A methionine on a helix of the target, dTMP kinase from Pentapetalae, lay against two aromatic framework residues and a CDR3 leucine of the starting nanobody. The site also took in a second helix and a strand that paired with the CDR3 backbone. Every structure and effect described here was computed by prediction, and none was measured.

Target sequence: MISSYLANQSNLDDRAIHLLFSAIRWEKRSLMESKLRSGTTLIVDRYSFSGVAFSSAKGLDMKWCKAPEAGLLAPDVVIYLDISRAAERGGYGGERYEKLEFQKKVAQSYTTLQDSTWKIVDATLPIEIVEEQLRRIVVECVMTCHKGKPFAHLWQN

Starting nanobody: QVQLVESGGGLVQAGDSLRLACAASGITFGIIAMGWFRQAPGKEREYIARINLSNGGTYYADSVKGRYTISRDNAKNTAYLQMNSLKPEDTANYYCAALRAYYEDGMIALNLYWGQGTQVTVSS

Computed backbone of the complex, before any changes:
């Protein structure tokens, strides 16, 4: 419901958009907890880190961006697909400078958010190499994961 | 459900070879990796080998590297563990595992399935 509403509201204020995506993540929390407690591993595409990084790159204060995410489930591993070298070879076109500056701000925000749970993958490598690295990380995480580990939560003070 | 049945365990002498098999049945689509663990008496379970379904990529623990070879017959949904130059410290209950991936509720879910184990005993 919320994600359908967002798809139809292209002129919302950046703060409103950020908070609505945070609400979507909170809506899914109990389902994710249930699956995790049953022994299922979950791969989640674009989580709190993307929301904070993109909103921060738009000029919103990062501390403010993180606040509504505080208390959501923290992942055991974050896989960061680094395209920084692709951005250096980035395209030609009318708005190239604006896109490049935004991409740099997003990358800088991700660097600020990184911690010891992050695995950095050079996404400019051939797709077969990137796929193997991702597979290795995921399979290894599942094969070595300790059952009964307490849930961790994002950015609580 | 994925069901896994191990076979090929037994009693052998140090220096011998042994080949384990693990046959998968039930819902076998979406299995992306199969592997082997072992548990010696009084010890924690050890992750020893794995093979990726898509490209045949392998992993081996240092304790078995160079002596064990994992392989798979995709047509039979069966993984094999060839164990050479066996030592008394290789004595353990050997468990097969299969990792199945599937899409559900907008997420990729993964579950690890286990066999009941097969005993390998290496006498000196």
């Amino acid at each position: 419901m919320i994600s359908s509403y967002l798809a139809n509201q292209s002129n919302l204020d950046d703060r409103a958009i950020h908070l609505l995506f945070s609400a979507i993540r909170w809506e899914k929390r109990s389902l994710m907890e249930s699956k995790l407690r049953s022994g299922t591993t979950l791969i989640v595409d674009r989580y709190s880190f993307s929301g904070v990084a993109f909103s921060s790159a738009k000029g919103l204060d990062m501390k403010w961006c993180k606040a509504p995410e505080a208390g959501l489930l923290a992942p055991d591993v974050v896989i960061y697909l680094d395209i920084s070298r692709a951005a250096e070879r980035g395209g030609y076109g009318g708005e190239r400078y604006e896109k490049l500056e935004f991409q740099k701000k997003v990358a800088q925000s991700y660097t600020t958010l990184q911690d010891s749970t992050w695995k950095i993958v050079d996404a400019t490598l051939p797709i077969e190499i990137v796929e193997e690295q991702l597979r290795r990380i995921v399979v290894e995480c599942v094969m070595t994961c300790h059952k009964g580990k307490p849930f961790a939560h994002l950015w609580q003070n | 459900q994925v069901q896994l049945v191990e076979s090929g365990g037994g009693l052998v002498q140090a220096g011998d070879s042994l080949r384990l098999a693990c046959a998968a049945s039930g819902i076998t689509f979406g299995i992306i990796a199969m592997g082997w663990f072992r548990q010696a008496p009084g010890k924690e379970r050890e992750y020893i080998a794995r093979i990726n379904l898509s490209n045949g990529g392998t992993y081996y623990a240092d304790s078995v590297k160079g002596r064990y070879t994992i392989s798979r017959d995709n047509a039979k949904n069966t993984a094999y563990l060839q164990m050479n130059s066996l030592k008394p410290e290789d004595t353990a209950n050997y468990y097969c595992a299969a990792l199945r991936a599937y899409y559900e509720d907008g997420m990729i879910a993964l579950n690890l399935y286990w066999g009941q184990g097969t005993q390998v005993t290496v006498s000196s």

Numbering ran sequentially along each chain and followed no antibody scheme. Each step made one substitution in the reference, meaning the best design up to that point.

The first step was N to L at position 111 in CDR3, where the asparagine had rested against target T40 and formed a hydrogen bond with it. The predicted result was a loss of binding. The leucine only grazed target G39 and T40, although binder M107 gained a contact with target K35. A hydrocarbon side chain cannot replace an amide's hydrogen bond, which was the likely cost, and the starting design remained the reference.

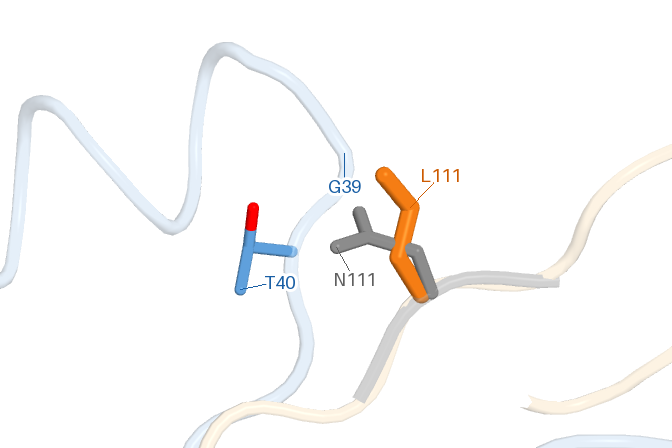
N to L at position 111, with the old side chain in gray, the new one in orange and target G39 and T40 in blue. Throughout, dashed lines are the polar contacts of just the one model drawn; the description keeps to bonds found in a majority of the models.

Next came L to I at position 99, a CDR3 residue lying against target V139 and V142. With isoleucine in place, the target was predicted to be engaged better than by the reference. I99 kept both valines and also reached target M143. Elsewhere, binder Y47 gained a hydrogen bond to target E140 and binder L110 met target V142, while binder L112 drew away from M143. Branching nearer the backbone probably suited this hydrophobic helix face, and I99 was carried forward.

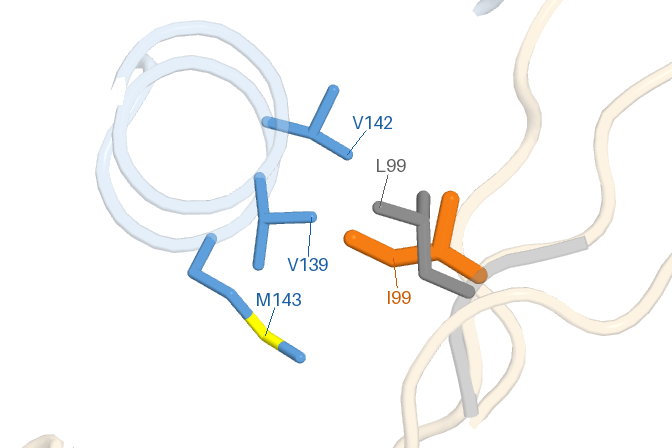
L to I at position 99, beside target V139, V142 and M143.

The same exchange, L to I, was made at position 112 in CDR3, where the leucine now only brushed target V142 and M143. The mutant was expected to bind about as well as the reference. The isoleucine settled against M143, and binder N52 gained a hydrogen bond to target E132, but these added contacts brought no clear benefit. L112 stayed.

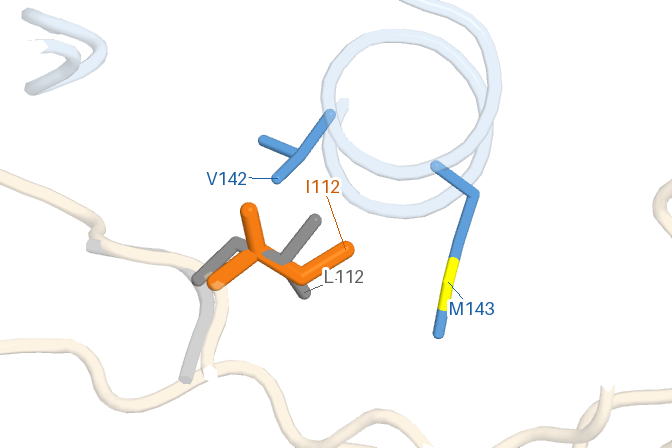
L to I at position 112, beside target V142 and M143.

The following step, N to Q at position 111, lengthened the amide side chain that touched and hydrogen-bonded to target T40. The computed result was weaker binding. Glutamine kept the hydrogen bond but lost the close fit against T40; binder L110 also lost target V138, while binder L112 gained target V142. Taken with the leucine result, this suggested that the position needed both a polar group and asparagine's short reach. N111 was retained.

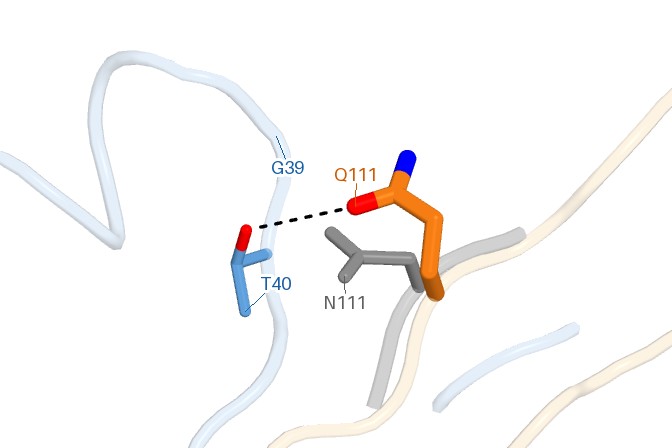
N to Q at position 111, near target G39 and T40.

M to W at position 107 replaced a CDR3 methionine that lay against target M32, L42 and V44. With tryptophan there, the modelled binder engaged the target better than the reference did. The indole kept those partners and added target K28, L31 and K35, and binder D105 also came against K35. The broad ring probably covered more of the nonpolar surface between helix and strand, including the hydrocarbon stems of the lysines. W107 joined I99 in the reference.

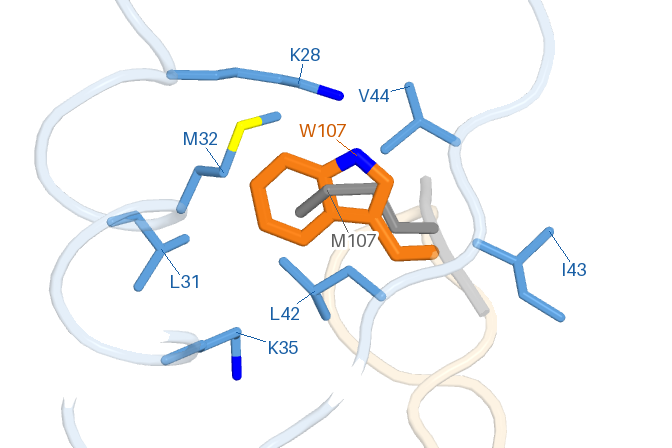
M to W at position 107, among target K28, L31, M32, K35, L42, I43 and V44.

L to I at position 110 altered a CDR3 residue that shared a backbone hydrogen bond with target T41 and touched T41, I43, V138 and V142. This mutant was predicted to bind less avidly than the reference. The backbone bond survived, but the side chain's close partners were now only I43 and V142. Binder Y47 also lost its snug fit against target E140, although hydrogen bonds appeared from binder N52 to target E132 and from binder D105 to target K28. Leucine's shape seemed better at bridging strand and helix, and it was kept.

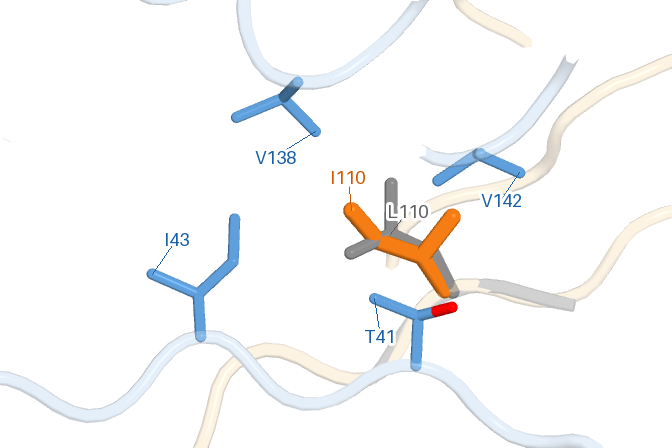
L to I at position 110, with target T41, I43, V138 and V142.

In CDR2, N to Y at position 52 replaced an asparagine that leaned on target R135. The predicted result was an improvement in binding. The tyrosine held on to R135 and extended to target V139, plausibly because an aromatic ring can lie along an arginine while covering a neighbouring hydrophobic side chain. Y52 was carried forward with I99 and W107.

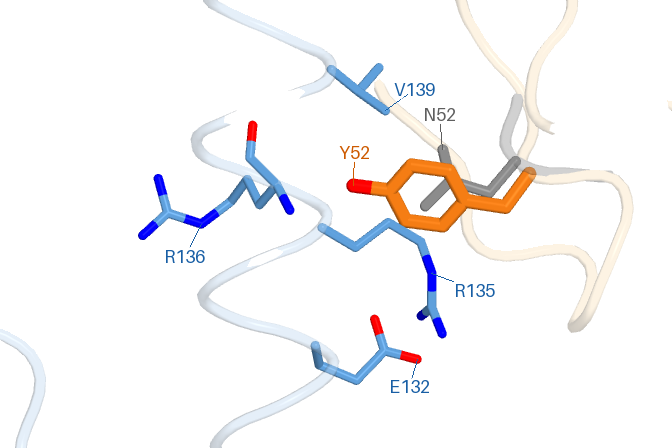
N to Y at position 52, with target E132, R135, R136 and V139.

In CDR1, G to A at position 35 added a methyl group where the glycine had scarcely reached target M143. With alanine in place, predicted engagement was about equal to that of the reference. The methyl did meet M143, but the contact was apparently too modest to matter, and the glycine stayed.

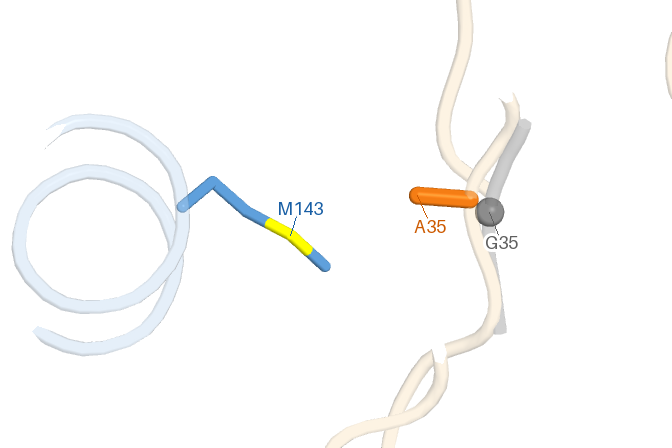
G to A at binder position 35, next to target M143.

G to N at position 35 then put an amide at the same spot on the fringe of target M143. The mutant was expected to bind less well than the reference. The asparagine touched M143, as did binder L112, while binder Y52 reached target R136 and binder S54 hydrogen-bonded to target R135. These gains did not explain the result. One possibility was the cost of burying a polar group beside methionine without a bonding partner. The substitution was dropped.

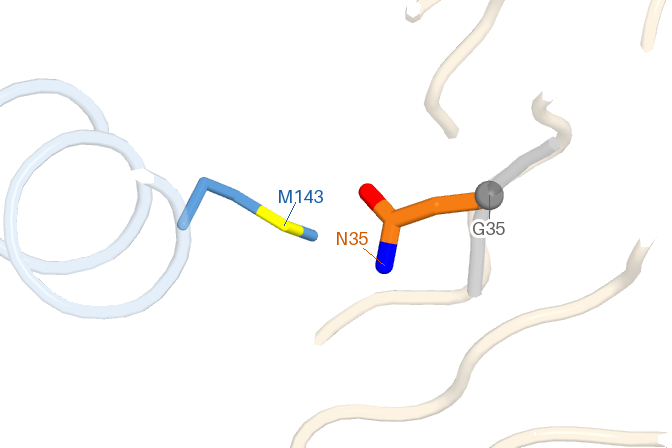
G to N at binder position 35, next to target M143.

W to D at position 107 exchanged the ring spanning target K28, L31, M32, K35, L42 and V44 for a short acid. The computed result was a large loss of binding. The aspartate formed a salt bridge with K28 but gave up the ring's other contacts. Binder D105 lost its hold on L31 and K35, salt bridge included, although binder E104 moved against K35. An ion pair was evidently a poor trade for covering a hydrophobic patch, and W107 remained.

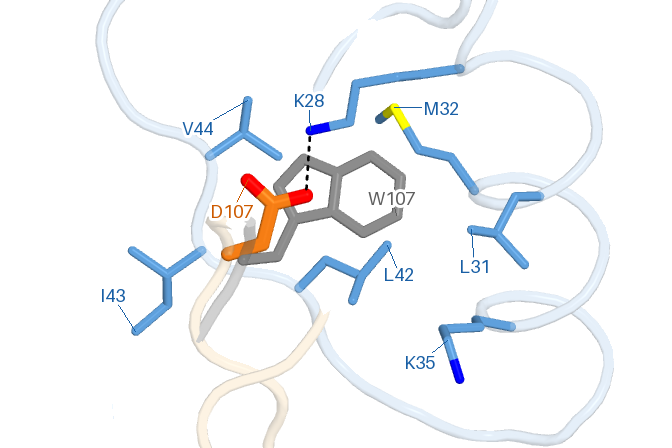
W to D at position 107, among target K28, L31, M32, K35, L42, I43 and V44.

G to L at position 35 brought a larger hydrophobic group to the binder glycine that skimmed target M143. With leucine there, the target was predicted to be held about as well as by the reference. The leucine lay against M143, but binder I99 lost that residue, and binder R50 and Y52 both lost target V139. The gain and the losses may have cancelled, and the reference was unchanged.

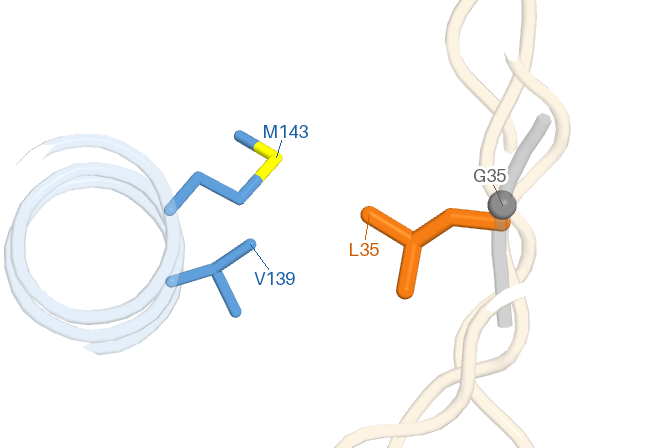
G to L at binder position 35, with target V139 and M143.

A to L at position 33 enlarged a CDR1 residue that already touched target V139. The mutant was expected to bind less avidly than the reference. Leucine still contacted V139, but binder R50 and Y52 no longer did. The extra bulk probably crowded out these neighbours without finding a new partner, so A33 was kept.

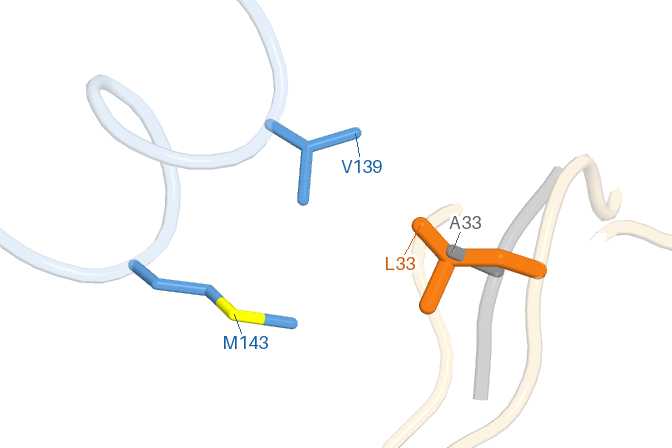
A to L at position 33, with target V139 and M143.

W to Q at position 107 put a neutral polar side chain in place of the indole that covered the target from K28, L31, M32 and K35 across to L42 and V44. The predicted result was a loss of binding. Glutamine made only glancing contact with target L42, I43 and V44, and binder D105 lost target L31. Losing the large nonpolar surface thus appeared costly even without an added charge. The tryptophan stayed.

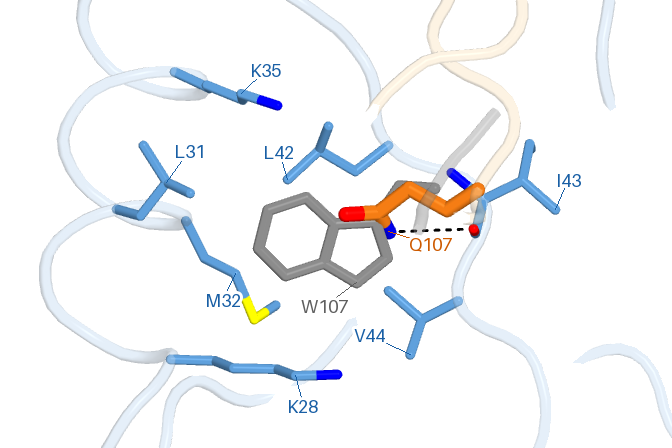
W to Q at position 107, among target K28, L31, M32, K35, L42, I43 and V44.

D to P at position 105 removed a CDR3 aspartate that touched target L31 and K35, with a salt bridge to K35 and a backbone hydrogen bond to target K28. With proline in place, modelled engagement was about the same as that of the reference. The proline merely brushed K28, and binder W107 lost K35, so the contacts did not account for the outcome. Exposed polar bonds may have been worth little here, or a stiffer loop may have compensated. D105 was retained.

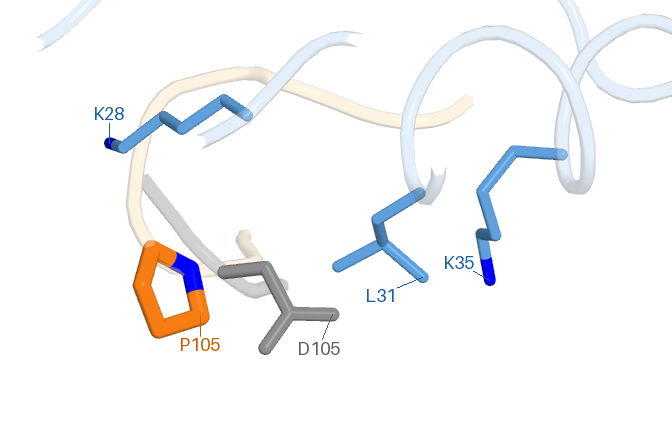
D to P at position 105, with target K28, L31 and K35.

L to G at position 112 deleted a side chain that was only lightly in touch with target V142 and M143. The mutant was predicted to bind far less avidly than the reference. Glycine kept a faint contact with V142, a change too small to explain the drop. Since isoleucine had been tolerated, a bulky residue here may have supported the conformation of CDR3, which glycine would loosen. L112 stayed.

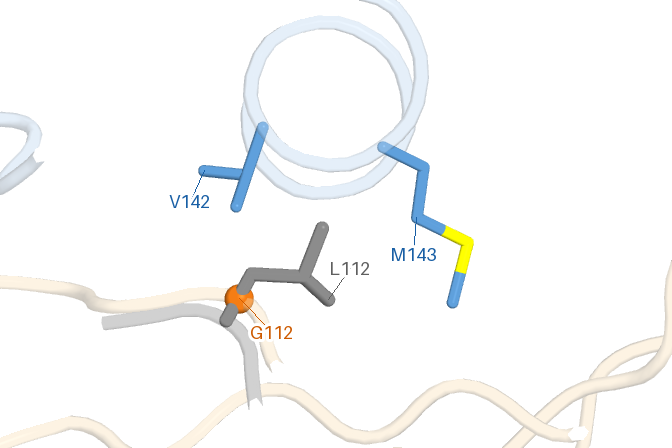
L to G at position 112, beside target V142 and M143.

W to E at position 107 set a glutamate where the ring had met target K28, L31, M32, K35, L42 and V44. The computed result was weaker binding. The glutamate did little more than graze target I43, binder E104 lost its salt bridge with K35, and binder D105 no longer nestled against L31 and K35. As with aspartate and glutamine, the likely cause was an uncovered hydrophobic patch, and the substitution was not kept.

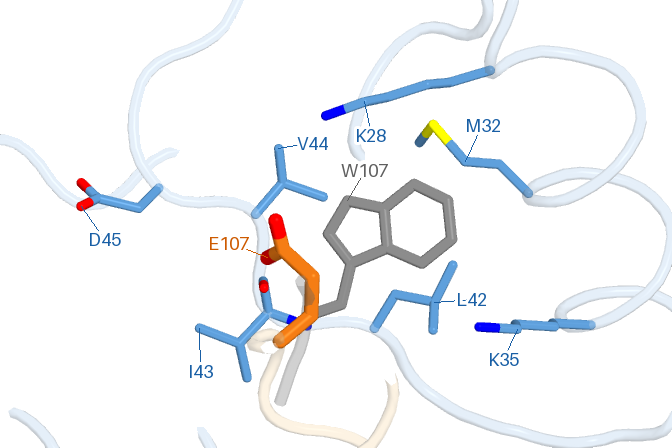
W to E at position 107, among target K28, M32, K35, L42, I43, V44 and D45.

The best design overall carried L to I at position 99, M to W at position 107 and N to Y at position 52. It was predicted to bind far better than the starting nanobody, and its interface was modelled with confidence.

Final nanobody: QVQLVESGGGLVQAGDSLRLACAASGITFGIIAMGWFRQAPGKEREYIARIYLSNGGTYYADSVKGRYTISRDNAKNTAYLQMNSLKPEDTANYYCAAIRAYYEDGWIALNLYWGQGTQVTVSS

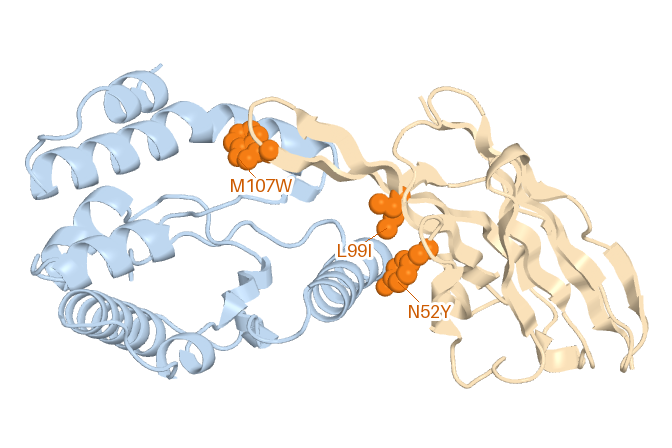
The final complex, with the target in pale blue, the binder in pale orange and the side chains that differ from the start as orange spheres.

The predictions favored a binder that covered the target's nonpolar surfaces with closely fitting side chains. Position 107 did best with a large aromatic ring over target L31, M32, L42 and V44. On the other helix, isoleucine at 99 suited target V139, V142 and M143, and tyrosine at 52 spanned target R135 and V139. Binder F37, Y47 and R50 also lined that helix but were never varied. Along the target strand, binder I108 and L110 supplied backbone pairing, with leucine preferred to isoleucine at 110 and a short amide at 111 for target T40.

The changes to avoid, by the same predictions, were acidic or polar residues at binder position 107, glycine at 112, added bulk at 33 and asparagine at 35. Alanine or leucine at 35, proline at 105 and isoleucine at 112 were tolerated but offered no predicted gain.